# Shaping a minibinder against a Pseudomonas phage tail assembly chaperone

The target was a phage tail assembly chaperone from Pseudomonas, possibly one domain of the full protein. The binder was a three-helix miniprotein of 71 residues.

Target sequence: MNEATVFFSATTALFYDTNIYGAQLPADAVEITDELRESLLEAQSLGRQIVADKNGKPMAIERPGPTFEQQVERERFWRDSLLTRTDALVTRYRDEQDSGLMPSLTVEQYRQMQAYRFELRNWPASPNFPSIAHRPSAPTWLSDSAIAL

Starting binder: MRKLDEESLEELKYEVERKIIELKREGFDYIDIAKVIKEALDEYAEEHGLDKREYNYVLQELFNMLNRYYN

Predicted structure:
């Protein structure tokens, strides 16, 4: 039985395990302990990145915070995704009205949702953009609804 | 019997990859996505009775997949 089964490659910055599945090891792969892999995977889950030191061994370093451009892209994507998800609620409300059904939202809920969508559309023009802390706030009932992830 | 089922692992990887793509598009950052991945792995590990070594192997594979979306 092969005792050495966990490796790290400085070239790829990835861990490899030969015991559970056959893995092609990069030529620069170095053996590490499972305990070291475990601690580094935990660091990675907390947002640190795994890099090679000068000896080709893995270490965790702080991941750089998002650049301004990355923050802008994140906030535009977030805004677009909420507009898309609330589009379905708008369509449903209008279809229910057109069909003579009792709408699933009250008139006030619908008004609040449209006000929120207006704030979303204007989010990139906000003086606080792209700060997560200053995102437009959804109505409480919307956050509790099936629209959330 | 302590065997890592290839079919269920590929199913997990597929589900996680879809989730990575979805969450990245929704603007979640690496930490948030990594947390979701660990939650999915915890369920899989309980269902399949993974030991510590198997858990770390699957976590490694899922994080390797996540990292491909951050190149």
């Amino acid at each position: 039985m092969n005792e050495a089964t966990v490796f790290f490659s400085a070239t790829t910055a990835l861990f490899y395990d030969t015991n559970i599945y056959g893995a092609q090891l990069p030529a620069d792969a170095v053996e590490i302990t499972d305990e070291l892999r475990e601690s580094l995977l935990e660091a990675q889950s907390l947002g640190r990145q795994i890099v090679a030191d000068k000896n080709g061994k893995p270490m965790a370093i702080e991941r750089p915070g998002p650049t301004f451009e990355q923050q802008v892209e994140r906030e535009r994507f977030w805004r677009d995704s909420l507009l898309t998800r609330t589009d379905a609620l708008v369509t449903r409300y209008r279809d229910e009205q057109d069909s003579g059904l009792m709408p699933s939202l009250t008139v006030e809920q619908y008004r609040q949702m449209q006000a929120y969508r207006f704030e979303l559309r204007n989010w990139p023009a906000s003086p606080n953009f792209p700060s997560i802390a200053h995102r437009p706030s959804a109505p409480t009932w919307l956050s509790d609804s099936a629209i959330a992830l | 019997m302590r065997k890592l089922d290839e079919e269920s692992l590929e199913e997990l990887k597929y589900e996680v990859e879809r989730k990575i793509i979805e969450l990245k598009r929704e603007g979640f950052d690496y930490i948030d996505i990594a947390k979701v991945i660990k939650e999915a792995l915890d369920e899989y590990a309980e269902e399949h009775g993974l030991d510590k070594r198997e858990y770390n192997y699957v976590l490694q594979e899922l994080f390797n997949m996540l990292n491909r979306y951050y190149n």

The site on the target included a strand carrying Leu14, Phe15 and Asp17, a loop around Ile20, and a helix running from acidic Asp34 and Glu38 to Leu41, Gln44 and Ser45. Arg63 and Phe77 extended it.

All structures and binding outcomes here came from a model, and none was measured. At each step, a script made replacements in the baseline, the best design up to that point.

## 1. I31V+Y70F

On the binder's second helix, Ile31 rested against target Leu46 and Gly47, while loop residue Tyr70 had no lasting contact. The result was a predicted gain, and this design became the baseline.

Val31 kept only the Leu46 contact, Phe70 stayed off the target, and binder Met1 reached target Ile20. These small shifts did not clearly explain the gain.

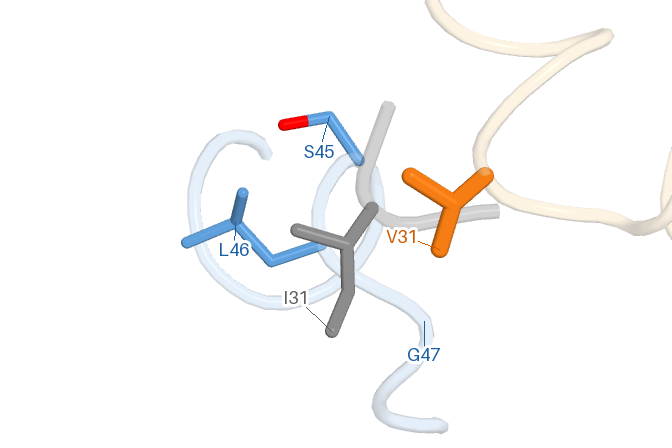
I31V beside target Ser45, Leu46 and Gly47, with the old side chain gray, the new one orange and target residues blue. Dashes in these pictures mark polar contacts in a single prediction; only those that persist from model to model count as bonds in the text.

## 2. L9V+Q60L

First-helix Leu9 grazed target Tyr21. Gln60, on the third helix, lay against target Phe15 and Leu41 and hydrogen-bonded to Arg37 and the Phe15 backbone. By the model, the variant was far less likely to bind, and it was dropped.

No reliable placement emerged. Leucine's side chain cannot form glutamine's hydrogen bonds, making Q60L the likelier cause.

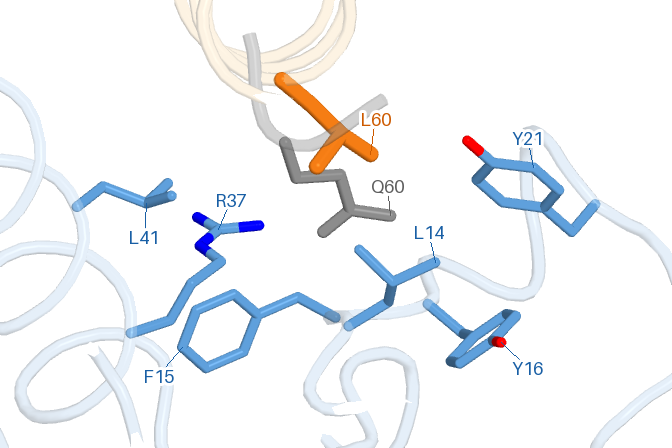
Q60L with target Leu14, Phe15, Tyr16, Tyr21, Arg37 and Leu41.

## 3. N64D+N71D

Third-helix Asn64 touched target Leu14, and terminal Asn71 skimmed target Gln49 and Arg63. The modelled interaction held level, so the baseline stayed.

The aspartates only brushed target Leu14 and Arg63, respectively, suggesting that neither charge found a firm partner.

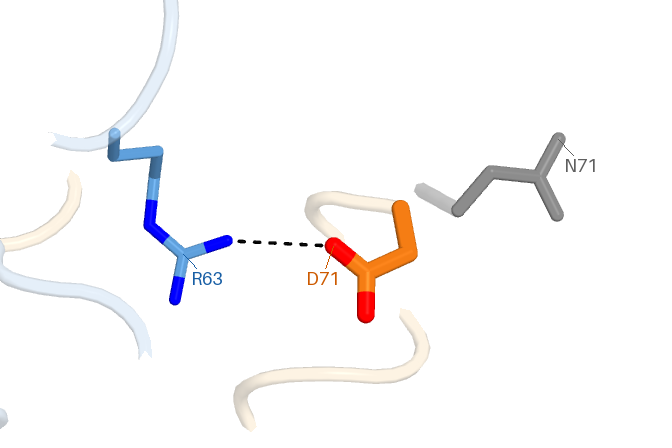
N71D near target Arg63.

## 4. E6R+F28Q+F63Y

In the binder, first-helix Glu6 grazed target Tyr21, loop residue Phe28 had no regular partner, and third-helix Phe63 covered target Leu41, Gln44 and Ser45. The variant was equivalent by the score and was set aside.

Arg6 settled against target Tyr21, Gln28 stayed free, and Tyr63 added a hydrogen bond to target Ser45, which binder Ala34 stopped touching. The extra bond brought no evident net benefit.

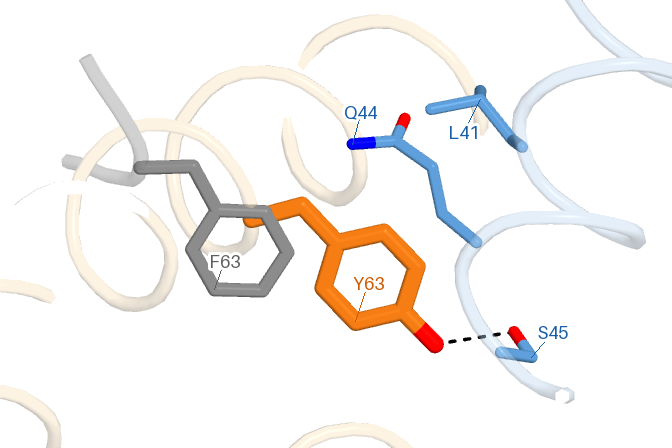
F63Y against target Leu41, Gln44 and Ser45.

## 5. L59Y+Q60R

These third-helix neighbors both touched target Leu41, and Gln60 also bonded to target Arg37 and the Phe15 backbone. A large predicted loss followed, leaving the baseline in place.

The model could not place the binder with confidence. Two larger side chains may have crowded the site, and Arg60 may have been repelled by target Arg37.

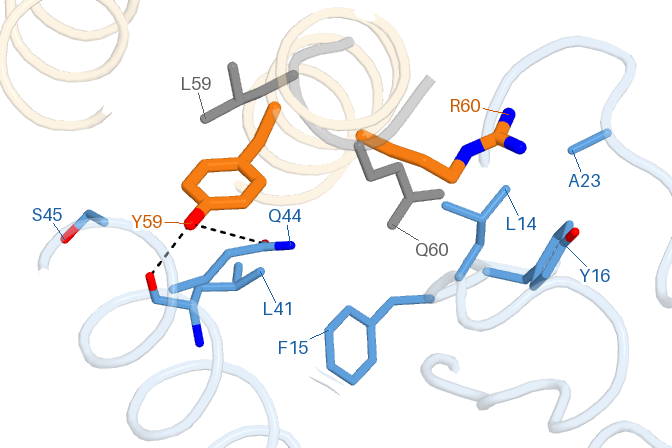
Q60R and L59Y with target Leu14, Phe15, Tyr16, Ala23, Leu41, Gln44 and Ser45.

## 6. E26W+Y30R+K38R

First-helix Glu26 lay against target Phe77. On the second helix, Tyr30 touched target Gly47 and hydrogen-bonded to Arg63, while Lys38 formed a salt bridge with target Glu42. The modelled interface deteriorated, and the variant was discarded.

Trp26 met target Arg85 instead, and Arg38 kept the bridge while bonding to target Ser45. Arg30 bonded to the target's Gln44 backbone but sat near its Arg63. That repulsion, along with lost packing at binder Val31 and Ala34, may have outweighed the new bonds.

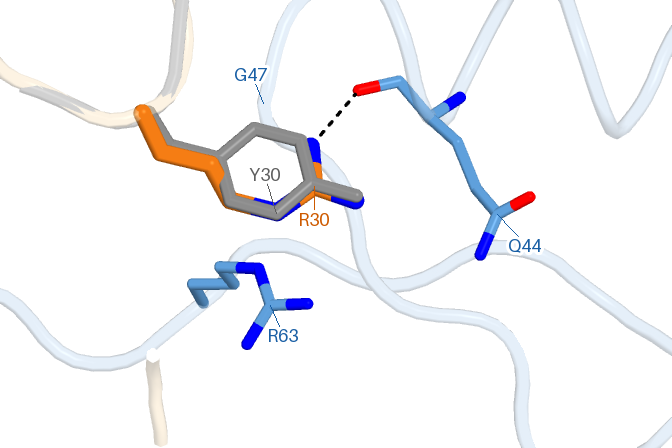
Y30R with target Gln44, Gly47 and Arg63, the old binder overlaid on the new pose.

## 7. M1L+R53K

The binder's Met1 touched target Asn19 and Ile20, and third-helix Arg53 contacted target Asp17 and hydrogen-bonded to Thr5. Predicted binding was essentially unchanged, as was the baseline.

Leu1 retained target Ile20, and Lys53 shifted to target Asp34. Both conservative replacements seemed tolerable.

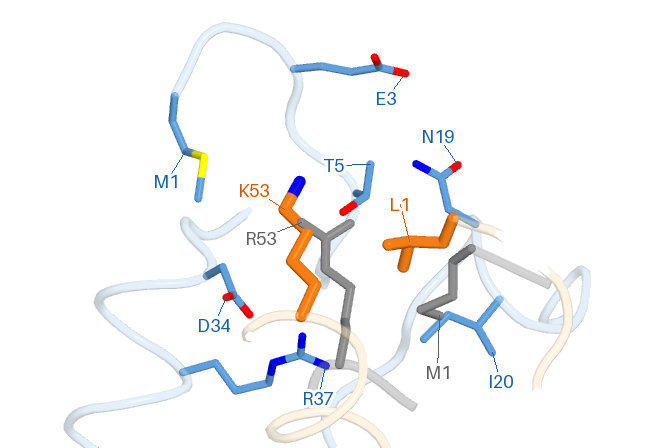
R53K and M1L with target Met1, Glu3, Thr5, Asn19, Ile20, Asp34 and Arg37.

## 8. N56L+F63L

On the third helix, Asn56 hydrogen-bonded to target Asp34 and touched Glu38 and Leu41, while Phe63 covered target Leu41, Gln44 and Ser45. The modelled interaction got stronger, and both replacements entered the baseline.

Leu56 nestled against target Arg37, Glu38 and Leu41, and Leu63 kept target Gln44 and Ser45. Binder Lys38 gained a bond to target Ser45, while binder Gln60 lost its bond to Arg37. Leucine at 56 plausibly suited Leu41 and the nonpolar stems of its charged neighbors, although neither replacement was tested alone.

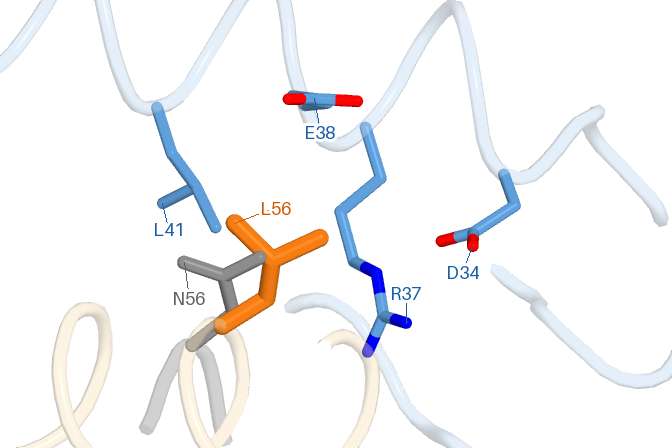
N56L among target Asp34, Arg37, Glu38 and Leu41.

## 9. E26D+Y30F+L56Y

Binder Glu26 grazed target Phe77, Tyr30 lay on target Gly47 and Arg63, and Leu56 met target Arg37, Glu38 and Leu41. The modelled interface was about as good as before, and nothing was carried forward.

Asp26 made a backbone hydrogen bond with target Arg135, Phe30 added target Gln44, and Tyr56 traded target Arg37 for a bond to Glu42. Position 56 apparently had room for a ring.

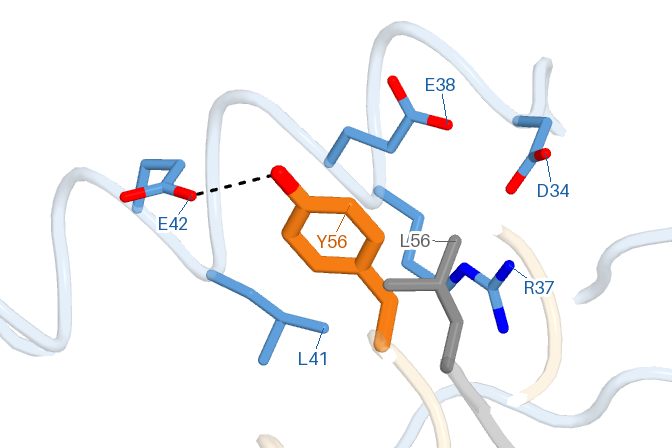
L56Y with target Asp34, Arg37, Glu38, Leu41 and Glu42.

## 10. E6G+E26L

These first-helix glutamates lightly touched target Tyr21 and Phe77, respectively. The variant tied with the baseline by the score and was not kept.

Gly6 made no lasting contact, and Leu26 lay against target Phe77. That pairing was chemically reasonable but perhaps too peripheral to matter.

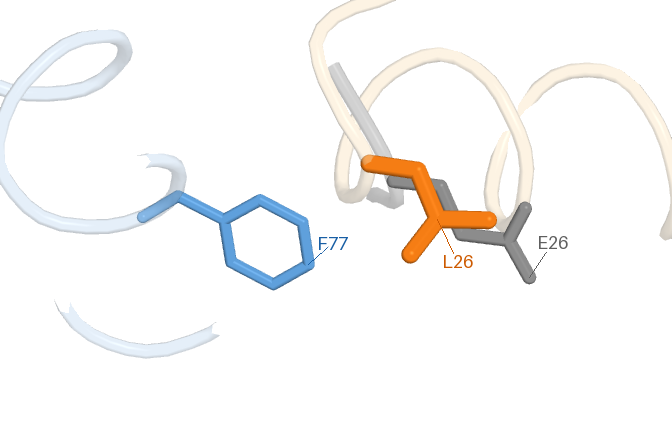
E26L beside target Phe77.

## 11. L9I+E26R

Binder Leu9 now had no consistent target partner, and Glu26 skimmed target Phe77. The model found binding about equally likely, so the baseline stood.

Ile9 remained clear of the target, and Arg26 rested on target Phe77. Charge at position 26 seemed to count for little.

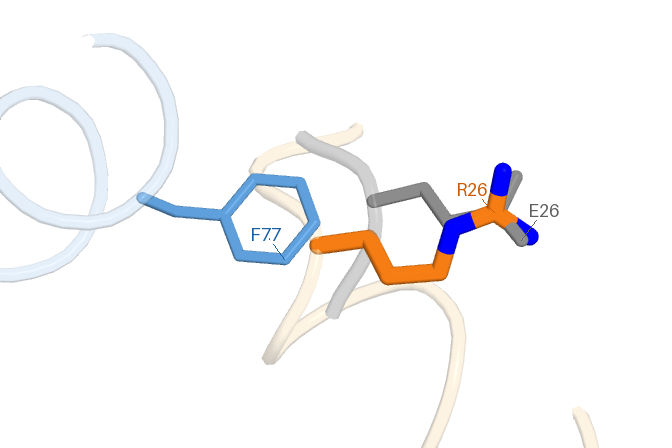
E26R beside target Phe77.

## 12. E6F+L63I

Binder Glu6 brushed target Tyr21, and Leu63 sat against target Gln44 and Ser45. The modelled interaction got weaker, and the pair was rejected.

Phe6 found no partner, while Ile63 kept both of leucine's. The contacts left the loss unexplained, though isoleucine's branch near the backbone may have fitted the helix less well.

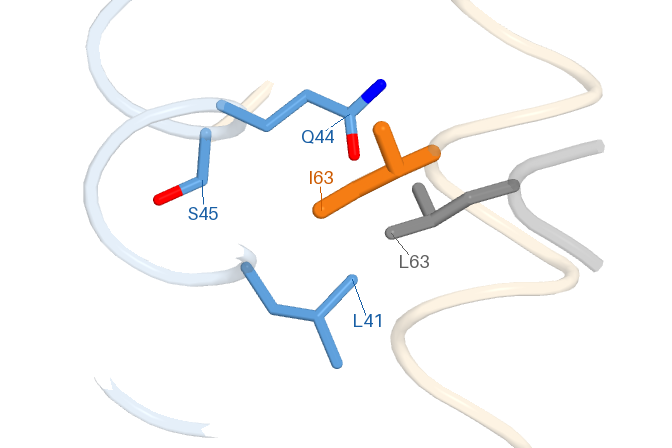
L63I with target Leu41, Gln44 and Ser45.

## 13. E26Q+E54F

Binder Glu26 and third-helix Glu54 made glancing contacts with target Phe77 and Ile20, respectively. There was no clear predicted change, and the baseline remained.

Gln26 lost touch, while Phe54 leaned on target Ile20. Any benefit may have been offset by lost hydrogen bonds from binder Lys38 and Arg53 to target Ser45 and Thr5.

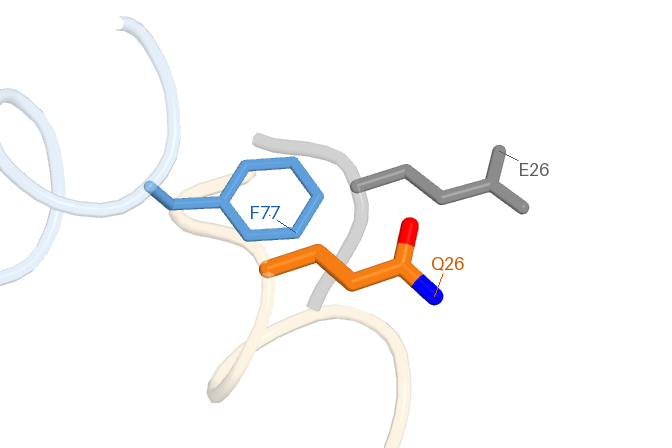
E26Q near target Phe77.

## 14. R25L+V31A

First-helix Arg25 lay against target Phe77, and binder Val31 against target Leu46. The modelled interaction kept roughly its strength, and neither replacement was adopted.

Leu25 touched target Phe77 and Trp78 and made a backbone bond with Arg135. Ala31 still reached target Leu46, suggesting that a small side chain sufficed there.

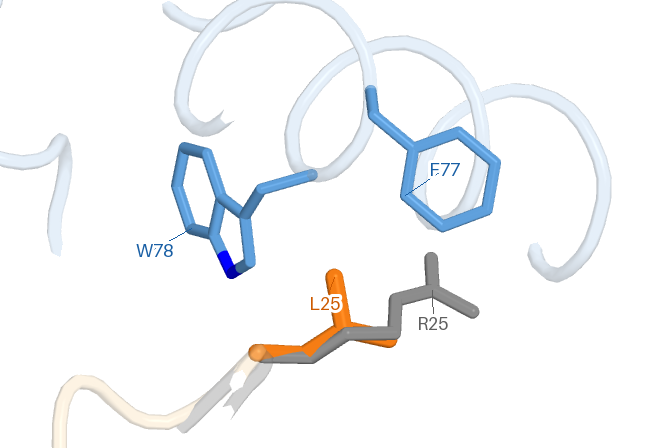
R25L with target Phe77 and Trp78, the old binder overlaid on the new pose.

## 15. L50Y+K52R+R53H

Loop residue Leu50 was off the interface, and third-helix Lys52 formed a salt bridge with target Glu38. Binder Arg53 bridged to target Asp17 and Asp34 and bonded to Thr5, but lay near the positive Arg37. The variant was superior by the score and became the baseline.

Tyr50 stayed off the target, Arg52 bridged both target Asp34 and Glu38, and His53 hydrogen-bonded to target Asp17 and Asn19. Binder Arg2 also gained bonds to Asn19. Together, the replacements may have served the acidic patch while easing repulsion from Arg37.

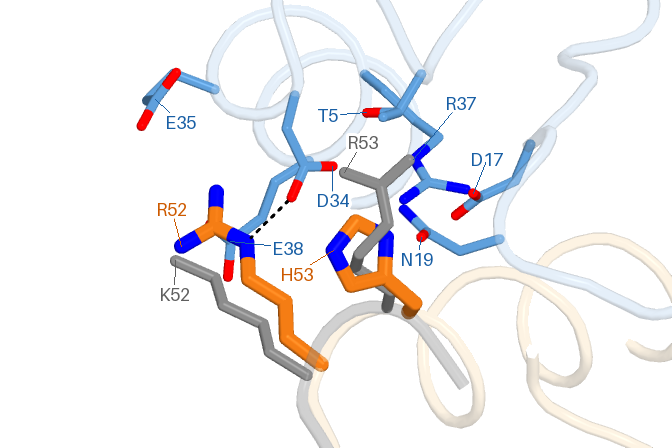
R53H and K52R with target Thr5, Asp17, Asn19, Asp34, Glu35, Arg37 and Glu38.

## 16. L23Q+K38W+R52E

First-helix Leu23 grazed target Leu149, binder Lys38 engaged target Glu42 and Ser45, and Arg52 paired with target Asp34 and Glu38. By the model, the variant was less likely to bind, so the baseline held.

Gln23 lost contact, Trp38 kept its neighbors without bonding to them, and Glu52 faced the like charge of target Glu38. Giving up the salt bridges to this acidic helix was the probable cost.

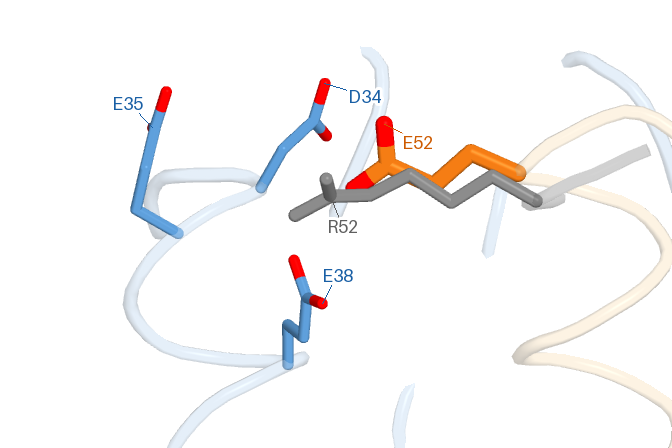
R52E near target Asp34, Glu35 and Glu38.

## 17. L4Y+L63F

Loop residue Leu4 had no stable target contact at this point, and binder Leu63 touched target Gln44 and Ser45. The outcome was a predicted loss, and the design was dropped.

Tyr4 made no lasting contact, and Phe63 had the same partners as leucine. Binder Met1 released target Ile20 and Tyr21, and Arg2 lost its backbone bond to target Asn19. Either a disturbed N-terminus or the added bulk at 63 could have been responsible.

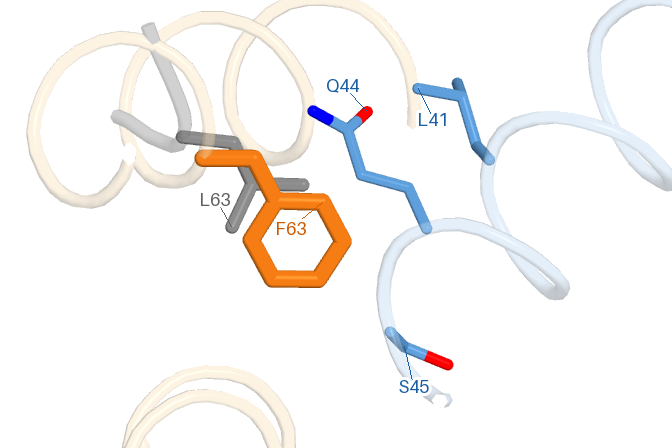
L63F with target Leu41, Gln44 and Ser45.

## 18. R2W+V31Y

Near the binder's N-terminus, Arg2 made backbone bonds with target Asn19 and Tyr21, bonded further to Asn19 and touched Ile20. Binder Val31 met target Leu46. The modelled interface deteriorated, and the baseline was retained.

Trp2 lay on target Asn19 and Ile20 without those hydrogen bonds, and Tyr31 covered target Leu46 and Gly47. A looser hold on the target's loop was a plausible cause, though the ring at 31 may have contributed.

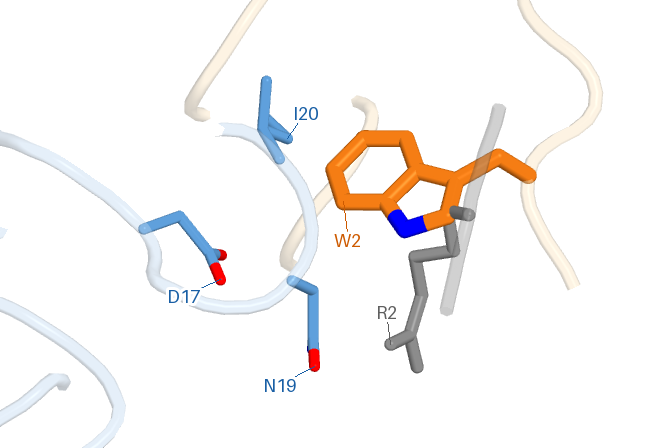
R2W with target Asp17, Asn19 and Ile20.

## 19. E22Y+E26L+Q60W

On the first helix, Glu22 had no regular partner and Glu26 touched target Leu149. Binder Gln60 sat among target Leu14, Phe15 and Leu41, bonding to the Phe15 backbone. The modelled interaction got much weaker, and the variant was discarded.

Tyr22 grazed target Phe77, while Leu26 reached target Phe77, Trp78 and Arg135. Trp60 kept its neighbors but lost the backbone bond, and binder Arg2 lost its bonds to target Asn19. Since E26L had been tolerated in step 10, Q60W was the leading suspect.

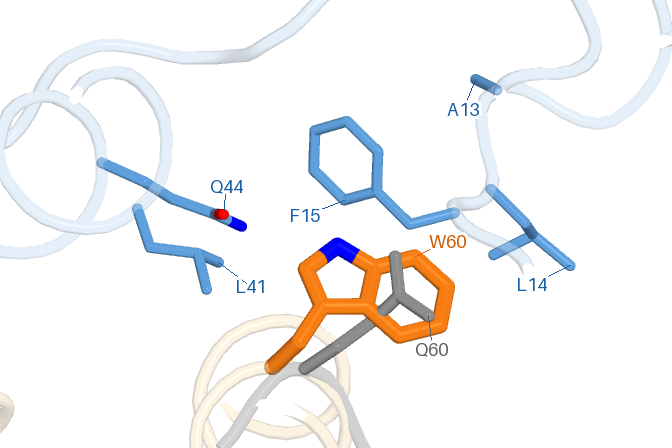
Q60W with target Ala13, Leu14, Phe15, Leu41 and Gln44.

## What the predictions favored

The best design came from step 15 and carried I31V+L50Y+K52R+R53H+N56L+F63L+Y70F. It was far superior to the start by the score, with a confidently modelled interface.

Final binder: MRKLDEESLEELKYEVERKIIELKREGFDYVDIAKVIKEALDEYAEEHGYDRHEYLYVLQELLNMLNRYFN

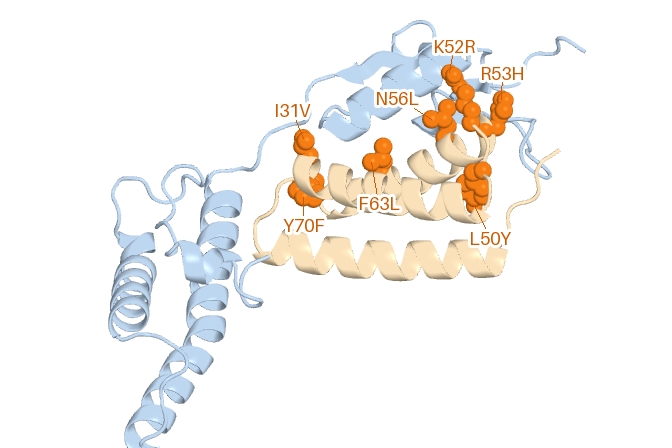
The final complex, with the target pale blue, the binder pale orange and side chains differing from the start as orange spheres.

Because replacements came in groups, the preferences at single positions remained inferences. The predictions most strongly favored glutamine at binder position 60, bonded to the target's Phe15 backbone. Every variant that replaced it suffered a large predicted loss.

Along the same helix, they favored a side chain with nonpolar bulk at 56, leucine or tyrosine, over target Leu41, and leucine at 63 against target Gln44 and Ser45. The target's acidic residues were best matched by binder Arg52 at Asp34 and Glu38, Lys38 at Glu42, and His53 at Asp17. Binder Arg2 held the target's Asn19 loop through hydrogen bonds. Position 30 suited an aromatic ring beside target Arg63, and position 31 a small nonpolar group against target Leu46.

Extra packing on target Phe77 earned no predicted gain. The models argued against placing an acid at binder position 52 or a positive charge at 30, and against trading the polar contacts of positions 2, 38 and 60 for bulky rings.